The target is an HMA (heavy-metal-associated) domain-containing protein from an unclassified Bacillus, and the sequence shown may be just one domain of it.

Target sequence: MKGREDVEQWKMIVSGLDSQESGEKILQALESVWGINKAEIDIKHREASFSYDSRMASRQDFEQAILDLGYEIESNDQQ

The site spans helical residues such as Q28, E31, S32 and D61, a loop running from V33 to I36, and nearby V7, N37, D53 and M56. The binder is a nanobody, numbered sequentially rather than by an antibody scheme.

Starting nanobody: QVQLQESGGGLVQAGESLRLSCAASGGTISDYLMGWFRQAPGKEREFVASIRAKYGVTYAMDFVKGRFTISRDNSKNTLYLQMNSLKPEDTAVYYCAAEVVDTGDDPDPVYVYWGQGTQVTVSS

Folding the sequences together gives this model.
Amino acid sequence: MKGREDVEQWKMIVSGLDSQESGEKILQALESVWGINKAEIDIKHREASFSYDSRMASRQDFEQAILDLGYEIESNDQQ
Amino acid sequence: QVQLQESGGGLVQAGESLRLSCAASGGTISDYLMGWFRQAPGKEREFVASIRAKYGVTYAMDFVKGRFTISRDNSKNTLYLQMNSLKPEDTAVYYCAAEVVDTGDDPDPVYVYWGQGTQVTVSS
Repeated sequence: MKGREDVEQWKMIVSGLDSQESGEKILQALESVWGINKAEIDIKHREASFSYDSRMASRQDFEQAILDLGYEIESNDQQ
Repeated sequence: QVQLQESGGGLVQAGESLRLSCAASGGTISDYLMGWFRQAPGKEREFVASIRAKYGVTYAMDFVKGRFTISRDNSKNTLYLQMNSLKPEDTAVYYCAAEVVDTGDDPDPVYVYWGQGTQVTVSS
């Protein structure tokens, strides 16, 4: 019961997410943002997925972590 | 359950540096996302920086980039905040925090353990 209404999930297509190295960098960046619950990377589809506590963070915080690495976000969708 | 104790606060002059420490016990910081927050008088507590202590990867707010550096020493179970080029606007109580990350398949809200805080006062 607890927490369902406070948790958001998003999926992003990330330009340059094309290797184990880039996947690890993006994953670790998402996992460093305060409020993160879980992050996953799918290199084949260039997707980064994450869930977070909306009381502590917004989607933009995670987008900025990816942008700060020098990657571009092509699209994002709420899951 | 992890307990957190900040130290290293005090009174300094603008332009000086200060290093805050946060000693953890009852838990291992490498299991957490560790963070620093601050609260100035009359303001809401605000996020400063975080570090995934296992990996050492950091995230920081724009207003502190280039001046503040978060770090940790996993062998000492201690989190640090190096604060350089301090300004009067940095005056606040600084809090150490540990975020418990839920690793289950279902998304759940996170839980946070807080320290007691250490006062930093920057005079001109």

Nothing here is measured: every structure and every effect on binding is a model's prediction. At the outset, binder residues L33, F37, F47, A97, E99 and V112 surround target W34, while CDR2 lies along the helix bearing target S32. Each mutant carries one or more swaps in the binder and is compared with the parent sequence, the best design so far.

Is Y55W a predicted gain, loss or neutral change for binding? Neutral, so the parent sequence stays. In CDR2, tyrosine rests against target Q28. The larger tryptophan also reaches target E31, which gains a salt bridge with binder R52, but these additions bring no clear benefit.

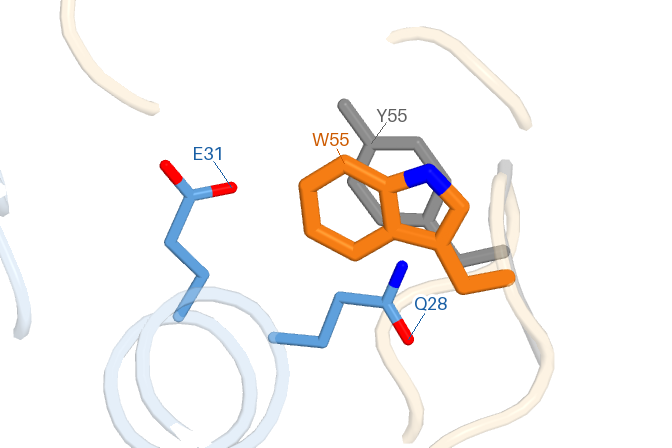
Y55W beside target Q28 and E31, with the old side chain gray, the new one orange and target residues blue. Each close-up shows one of several predicted models, with close polar atoms joined by dashes; the discussion ignores those that don't recur across predictions.

If S50V+V110I were made, would you expect a stronger or weaker binder? Much weaker, by prediction, and the pair is dropped. S50 in CDR2 hydrogen-bonds to the backbone of target S32, while V110 in CDR3 meets target D53 and M56. The mutant cannot be placed reliably. Valine lacks serine's hydroxyl, a plausible cause, though the swaps are not separated here.

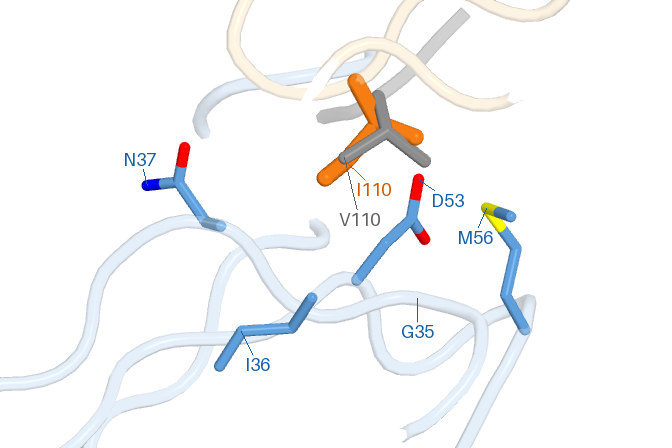
V110I with target N37, D53 and M56.

Does G35K+P107L improve predicted recognition of the target? No, recognition worsens sharply, and neither swap is kept. Binder G35 in CDR1 just grazes target W34, and P107 in CDR3 lies against target V7 and Q9. No dependable complex emerges. Lysine may crowd the tryptophan, or losing proline may loosen the loop.

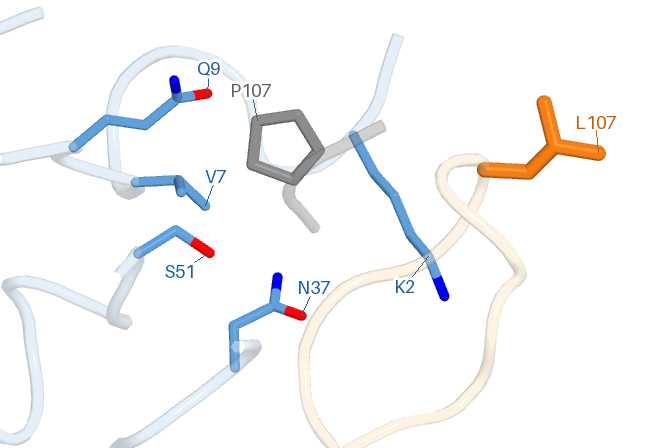
P107L with target V7, Q9 and N37.

What does Y55E+V110L do to predicted binding? It weakens binding, so the parent sequence stands. Glutamate still touches target Q28, and binder R52 gains a salt bridge to target E31. Leucine stays against target D53 but loses valine's backbone hydrogen bond to it and the contact with target M56. Those losses could be responsible, as could an acid placed near target E31.

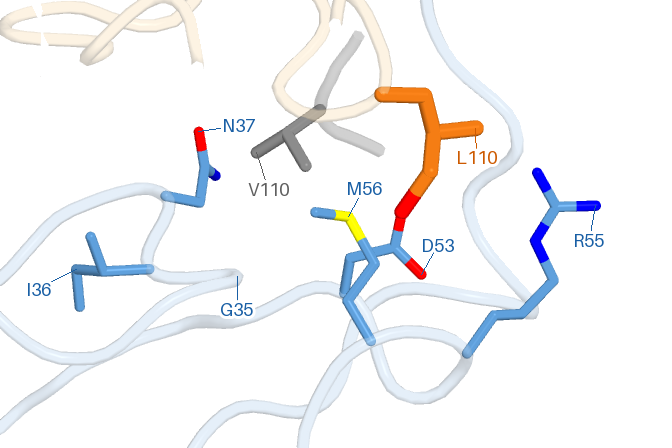
V110L with target D53, R55 and M56.

Is the D106S mutant expected to bind the target worse? Yes, far worse, and it is discarded. D106 in CDR3 only brushes target N37, yet with serine the model finds no convincing arrangement. So slight a contact does not explain the result.

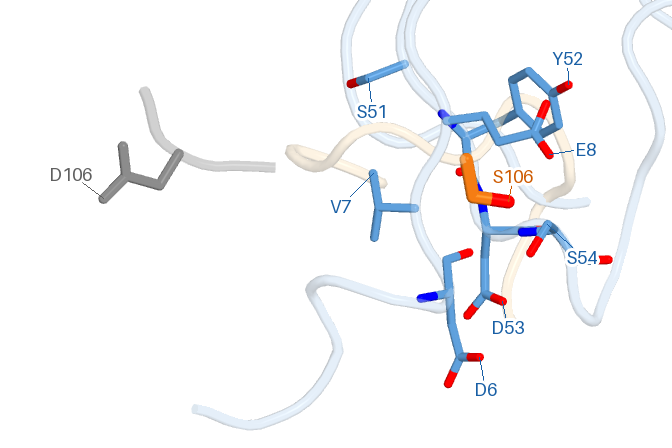
D106S with target V7, E8 and D53.

Does Y55F+Y59H weaken or strengthen the modelled association? It weakens it and is not carried forward. Phenylalanine preserves the contact with target Q28. Y59, also in CDR2, sits against target S32 and V33, whereas histidine only skims S32 and D61. The smaller, more polar ring may cover this helical surface less well, though the other swap could contribute.

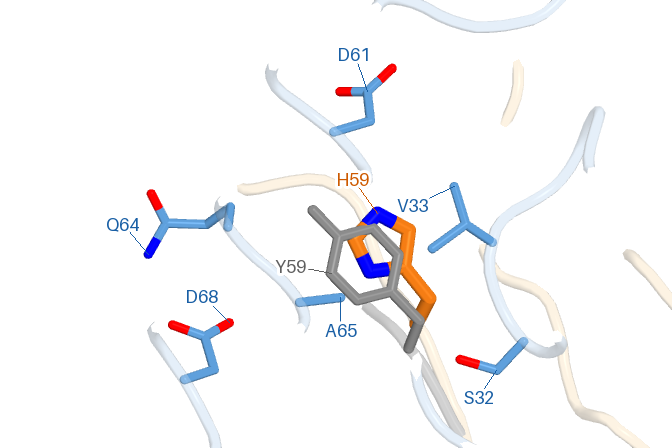
Y59H with target S32, V33 and D61.

Would you label P107V a gain, a loss or neutral? A large predicted loss, leaving the parent sequence in place. Proline contacts target V7 and Q9, and with valine the binding geometry becomes uncertain. Both are small and nonpolar, which suggests that proline's ring matters, perhaps by holding CDR3 in shape.

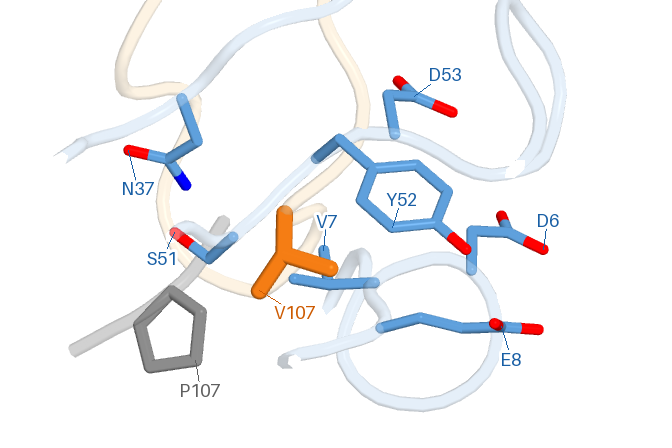
P107V with target V7, N37 and D53.

Would D102N+P107A make a stronger or weaker binder? A much weaker one is predicted, and it is set aside. D102 in CDR3 has only a glancing contact with target N37, and alanine removes the proline facing target V7 and Q9. Again the complex is poorly defined. This fits a need for proline, although D102N is not tested alone.

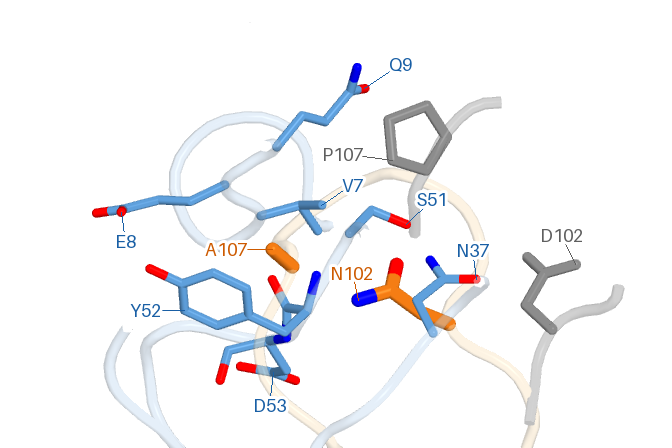
D102N+P107A with target V7, Q9 and N37.

Does E99R+D106Q confer better recognition? Yes, predicted recognition improves, and this becomes the parent sequence. E99 in CDR3 touches target W34 and G35 and hydrogen-bonds to the latter's backbone. Arginine stays against W34 and bonds to the backbones of target W34 and I36, plausibly because its long, donor-rich side chain suits exposed carbonyls. Q106 makes no lasting contact. Elsewhere, binder V101 gains target E31 and I36, R52 pairs with that E31, and V110 leaves target D53 and M56. Neither swap can be credited alone.

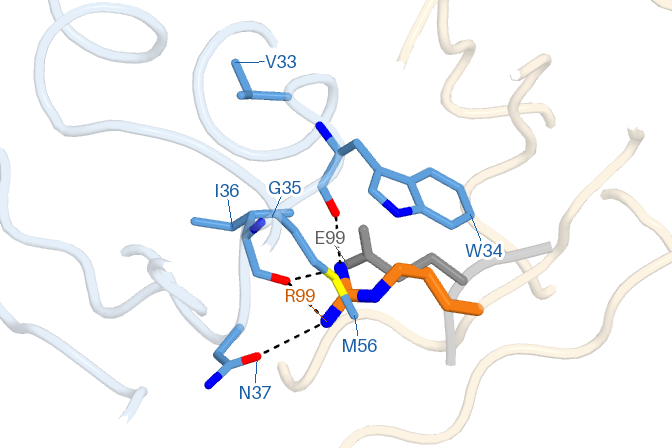
E99R with target W34, G35 and I36.

What is Y55R predicted to do to binding? Nothing notable, so it is not adopted. Arginine touches target Q28 as tyrosine does. Binder R52 trades its salt bridge with target E31 for a backbone hydrogen bond, V101 leaves that residue, and R99 and V110 reach target M56. Position 55 apparently does not require an aromatic ring.

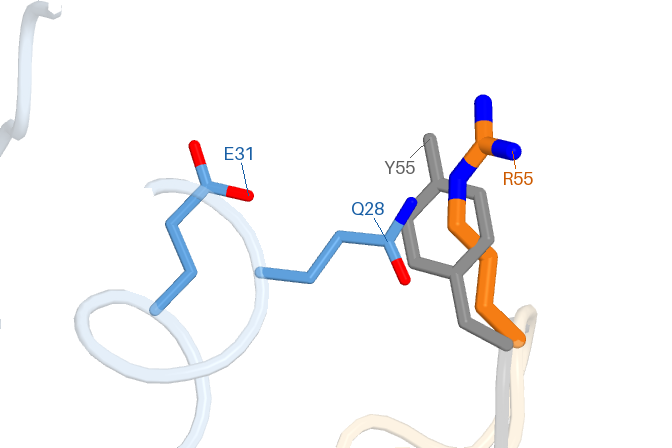
Y55R with target Q28 and E31.

Is G35V+V101P going to bind worse? Yes, far worse in the model, and the parent sequence is retained. Binder G35 borders target W34, and V101 in CDR3 contacts target E31 and I36. The mutant has no trustworthy placement. A side chain at 35 may intrude on the tryptophan's space, or proline may distort CDR3.

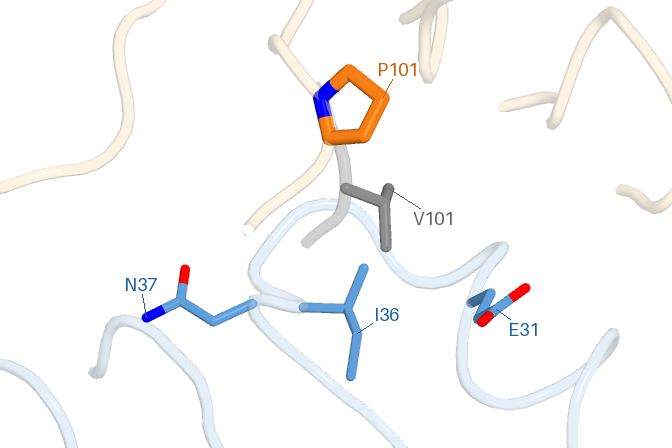
V101P with target E31, I36 and N37.

Does D102Q weaken or strengthen the predicted association? It does neither, and aspartate stays. A marginal contact with target N37 becomes a hydrogen bond between the two backbones. Such a bond needs no particular side chain, which may be why glutamine offers no advantage.

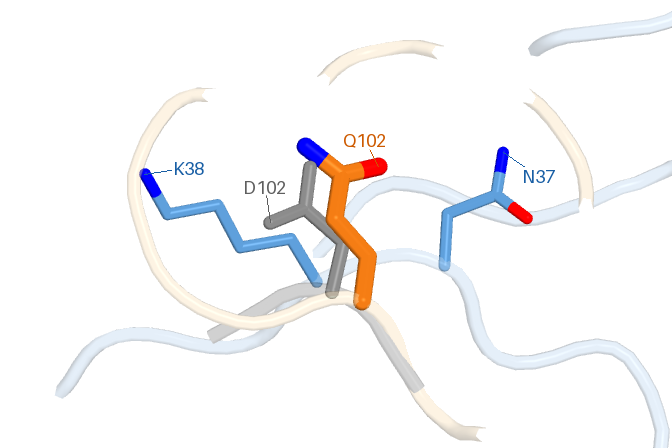
D102Q with target N37 and K38.

Is Q106T+V112I a gain, a loss or neutral? A predicted gain, and both swaps enter the parent sequence. Where glutamine has no stable partner, threonine settles against target R4 and V7. Isoleucine keeps valine's contact with target W34 and may fill the space beside the ring more snugly. Binder V101 loses target E31. Either swap, or both, could supply the benefit.

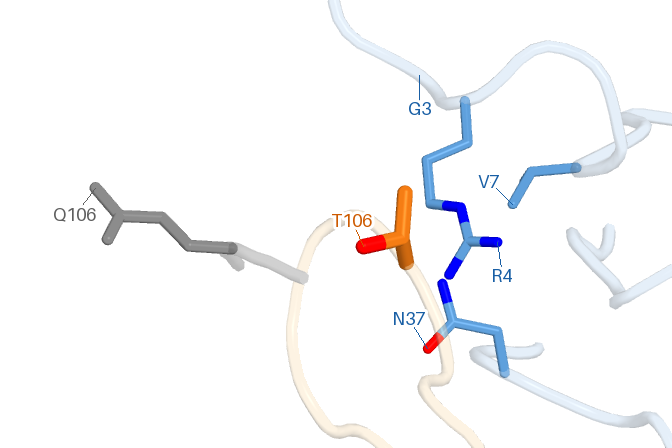
Q106T with target R4, V7 and N37.

With V57A, would you call the binder stronger or weaker? Stronger, by prediction, so alanine is carried forward. Valine in CDR2 contacts target Q28 and S32, and alanine keeps only Q28. However, the backbone of binder T58 now hydrogen-bonds to S32, suggesting that less bulk lets CDR2 approach the helix more closely. Binder R99 adds a hydrogen bond to target N37 and contact with M56, while D102 loses a backbone bond to N37.

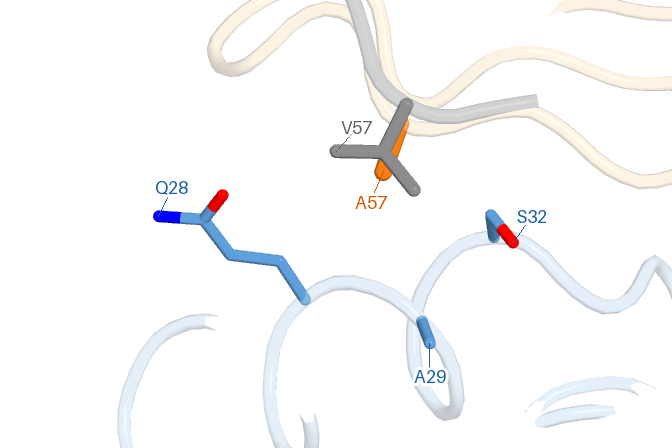
V57A with target Q28, A29 and S32.

Does S50T improve recognition of the target? No, predicted recognition worsens greatly, and serine stays. Threonine preserves the hydrogen bond to the target S32 backbone, but it also presses on target W34, which loses contact with binder F47. The added methyl seems to crowd the pocket. A hydroxyl is therefore not enough, and the earlier valine has the same branched shape.

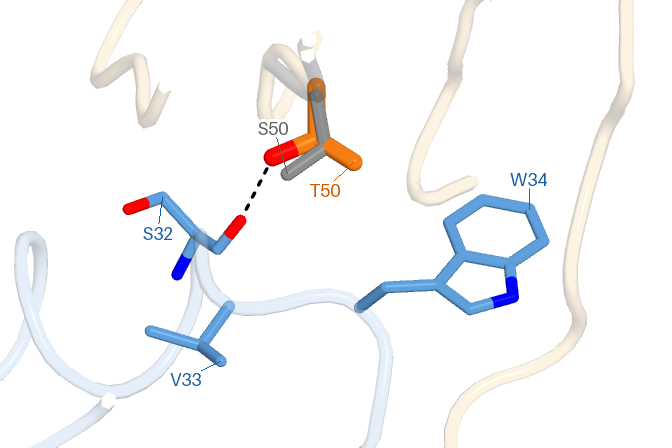
S50T with target S32, V33 and W34.

What does T58L+Y59E do to binding? It is predicted to weaken binding severely and is rejected. In the parent sequence, T58 bonds through its backbone to target S32, while Y59 covers target V33, D61 and A65 and hydrogen-bonds to D61. The mutant finds no reliable fit. Glutamate removes the ring and puts negative charge near target D61 and D68, a likely problem, though leucine may share the blame.

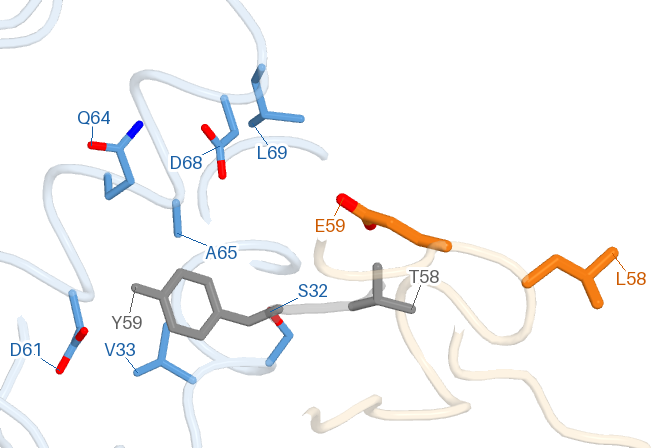
T58L+Y59E with target S32, V33, D61 and D68.

Is V110I by itself expected to bind worse? No, about equally, and valine remains. Both residues contact target M56. Binder P107 picks up target N37, while R99 loses its links to N37 and M56. This tolerance points to S50V as the trouble in the earlier pair, although the parent sequence has since changed.

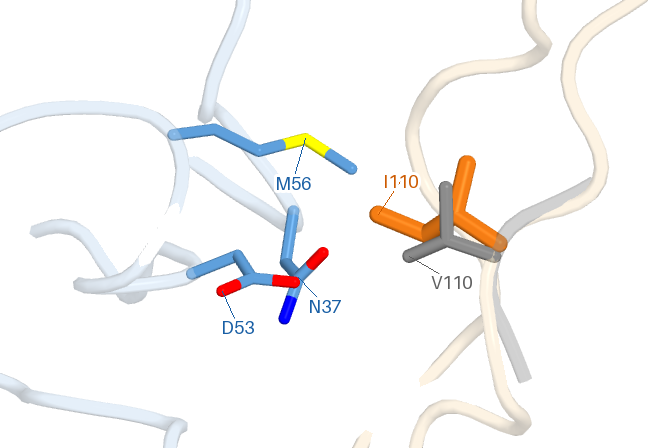
V110I with target N37, D53 and M56.

Does D31E weaken or strengthen the modelled association? It does neither, and the parent sequence is unchanged. This CDR1 position has no persistent target contact with either acid, so the extra length has nothing evident to engage.

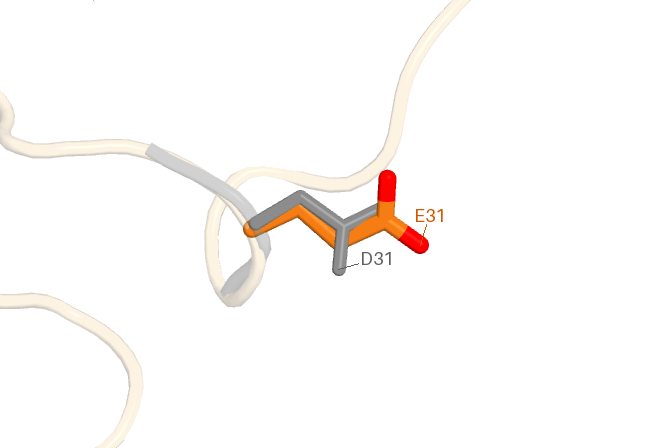
D31E, with no target residue close enough to be drawn.

The best design overall combines V57A, E99R, D106T (by way of glutamine) and V112I. It is predicted to bind far better than the starting nanobody, with a confidently modelled interface.

Final nanobody: QVQLQESGGGLVQAGESLRLSCAASGGTISDYLMGWFRQAPGKEREFVASIRAKYGATYAMDFVKGRFTISRDNSKNTLYLQMNSLKPEDTAVYYCAARVVDTGDTPDPVYIYWGQGTQVTVSS

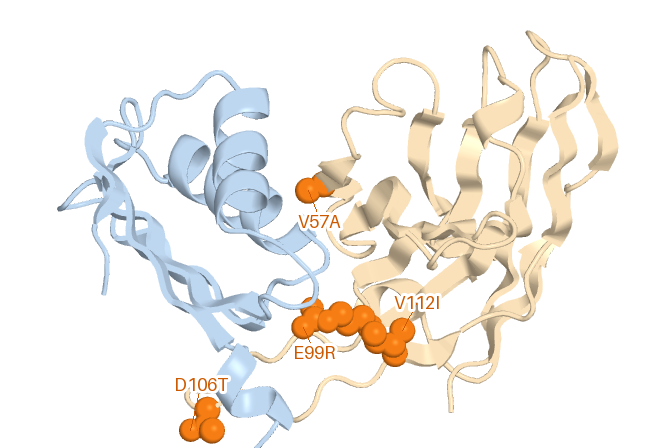
The final complex, with the target pale blue, the binder pale orange and side chains that differ from the start as orange spheres.

The predictions favor a binder that encloses target W34 without crowding it, using L33, F37, F47, A97 and I112, with glycine at 35 and serine at 50. Along the target's helices, they favor a small alanine at 57, the T58 backbone bond to target S32, and tyrosine at 59 against target V33, D61 and A65. Framework K65 also pairs with target D68.

In CDR3, the favored residues are arginine at 99 to hydrogen-bond with target W34, I36 and N37, valine at 101 against target I36, and proline at 107 against target V7. Threonine is preferred at 106, though it arrives, like R99 and I112, as half of a pair. Positions 31, 55, 102 and 110 each tolerate some change without predicted gain. The predictions argue against branching at 50, replacing P107 and serine at 106, and, on the weaker evidence of paired swaps, against bulk at 35 or losing the tyrosine at 59.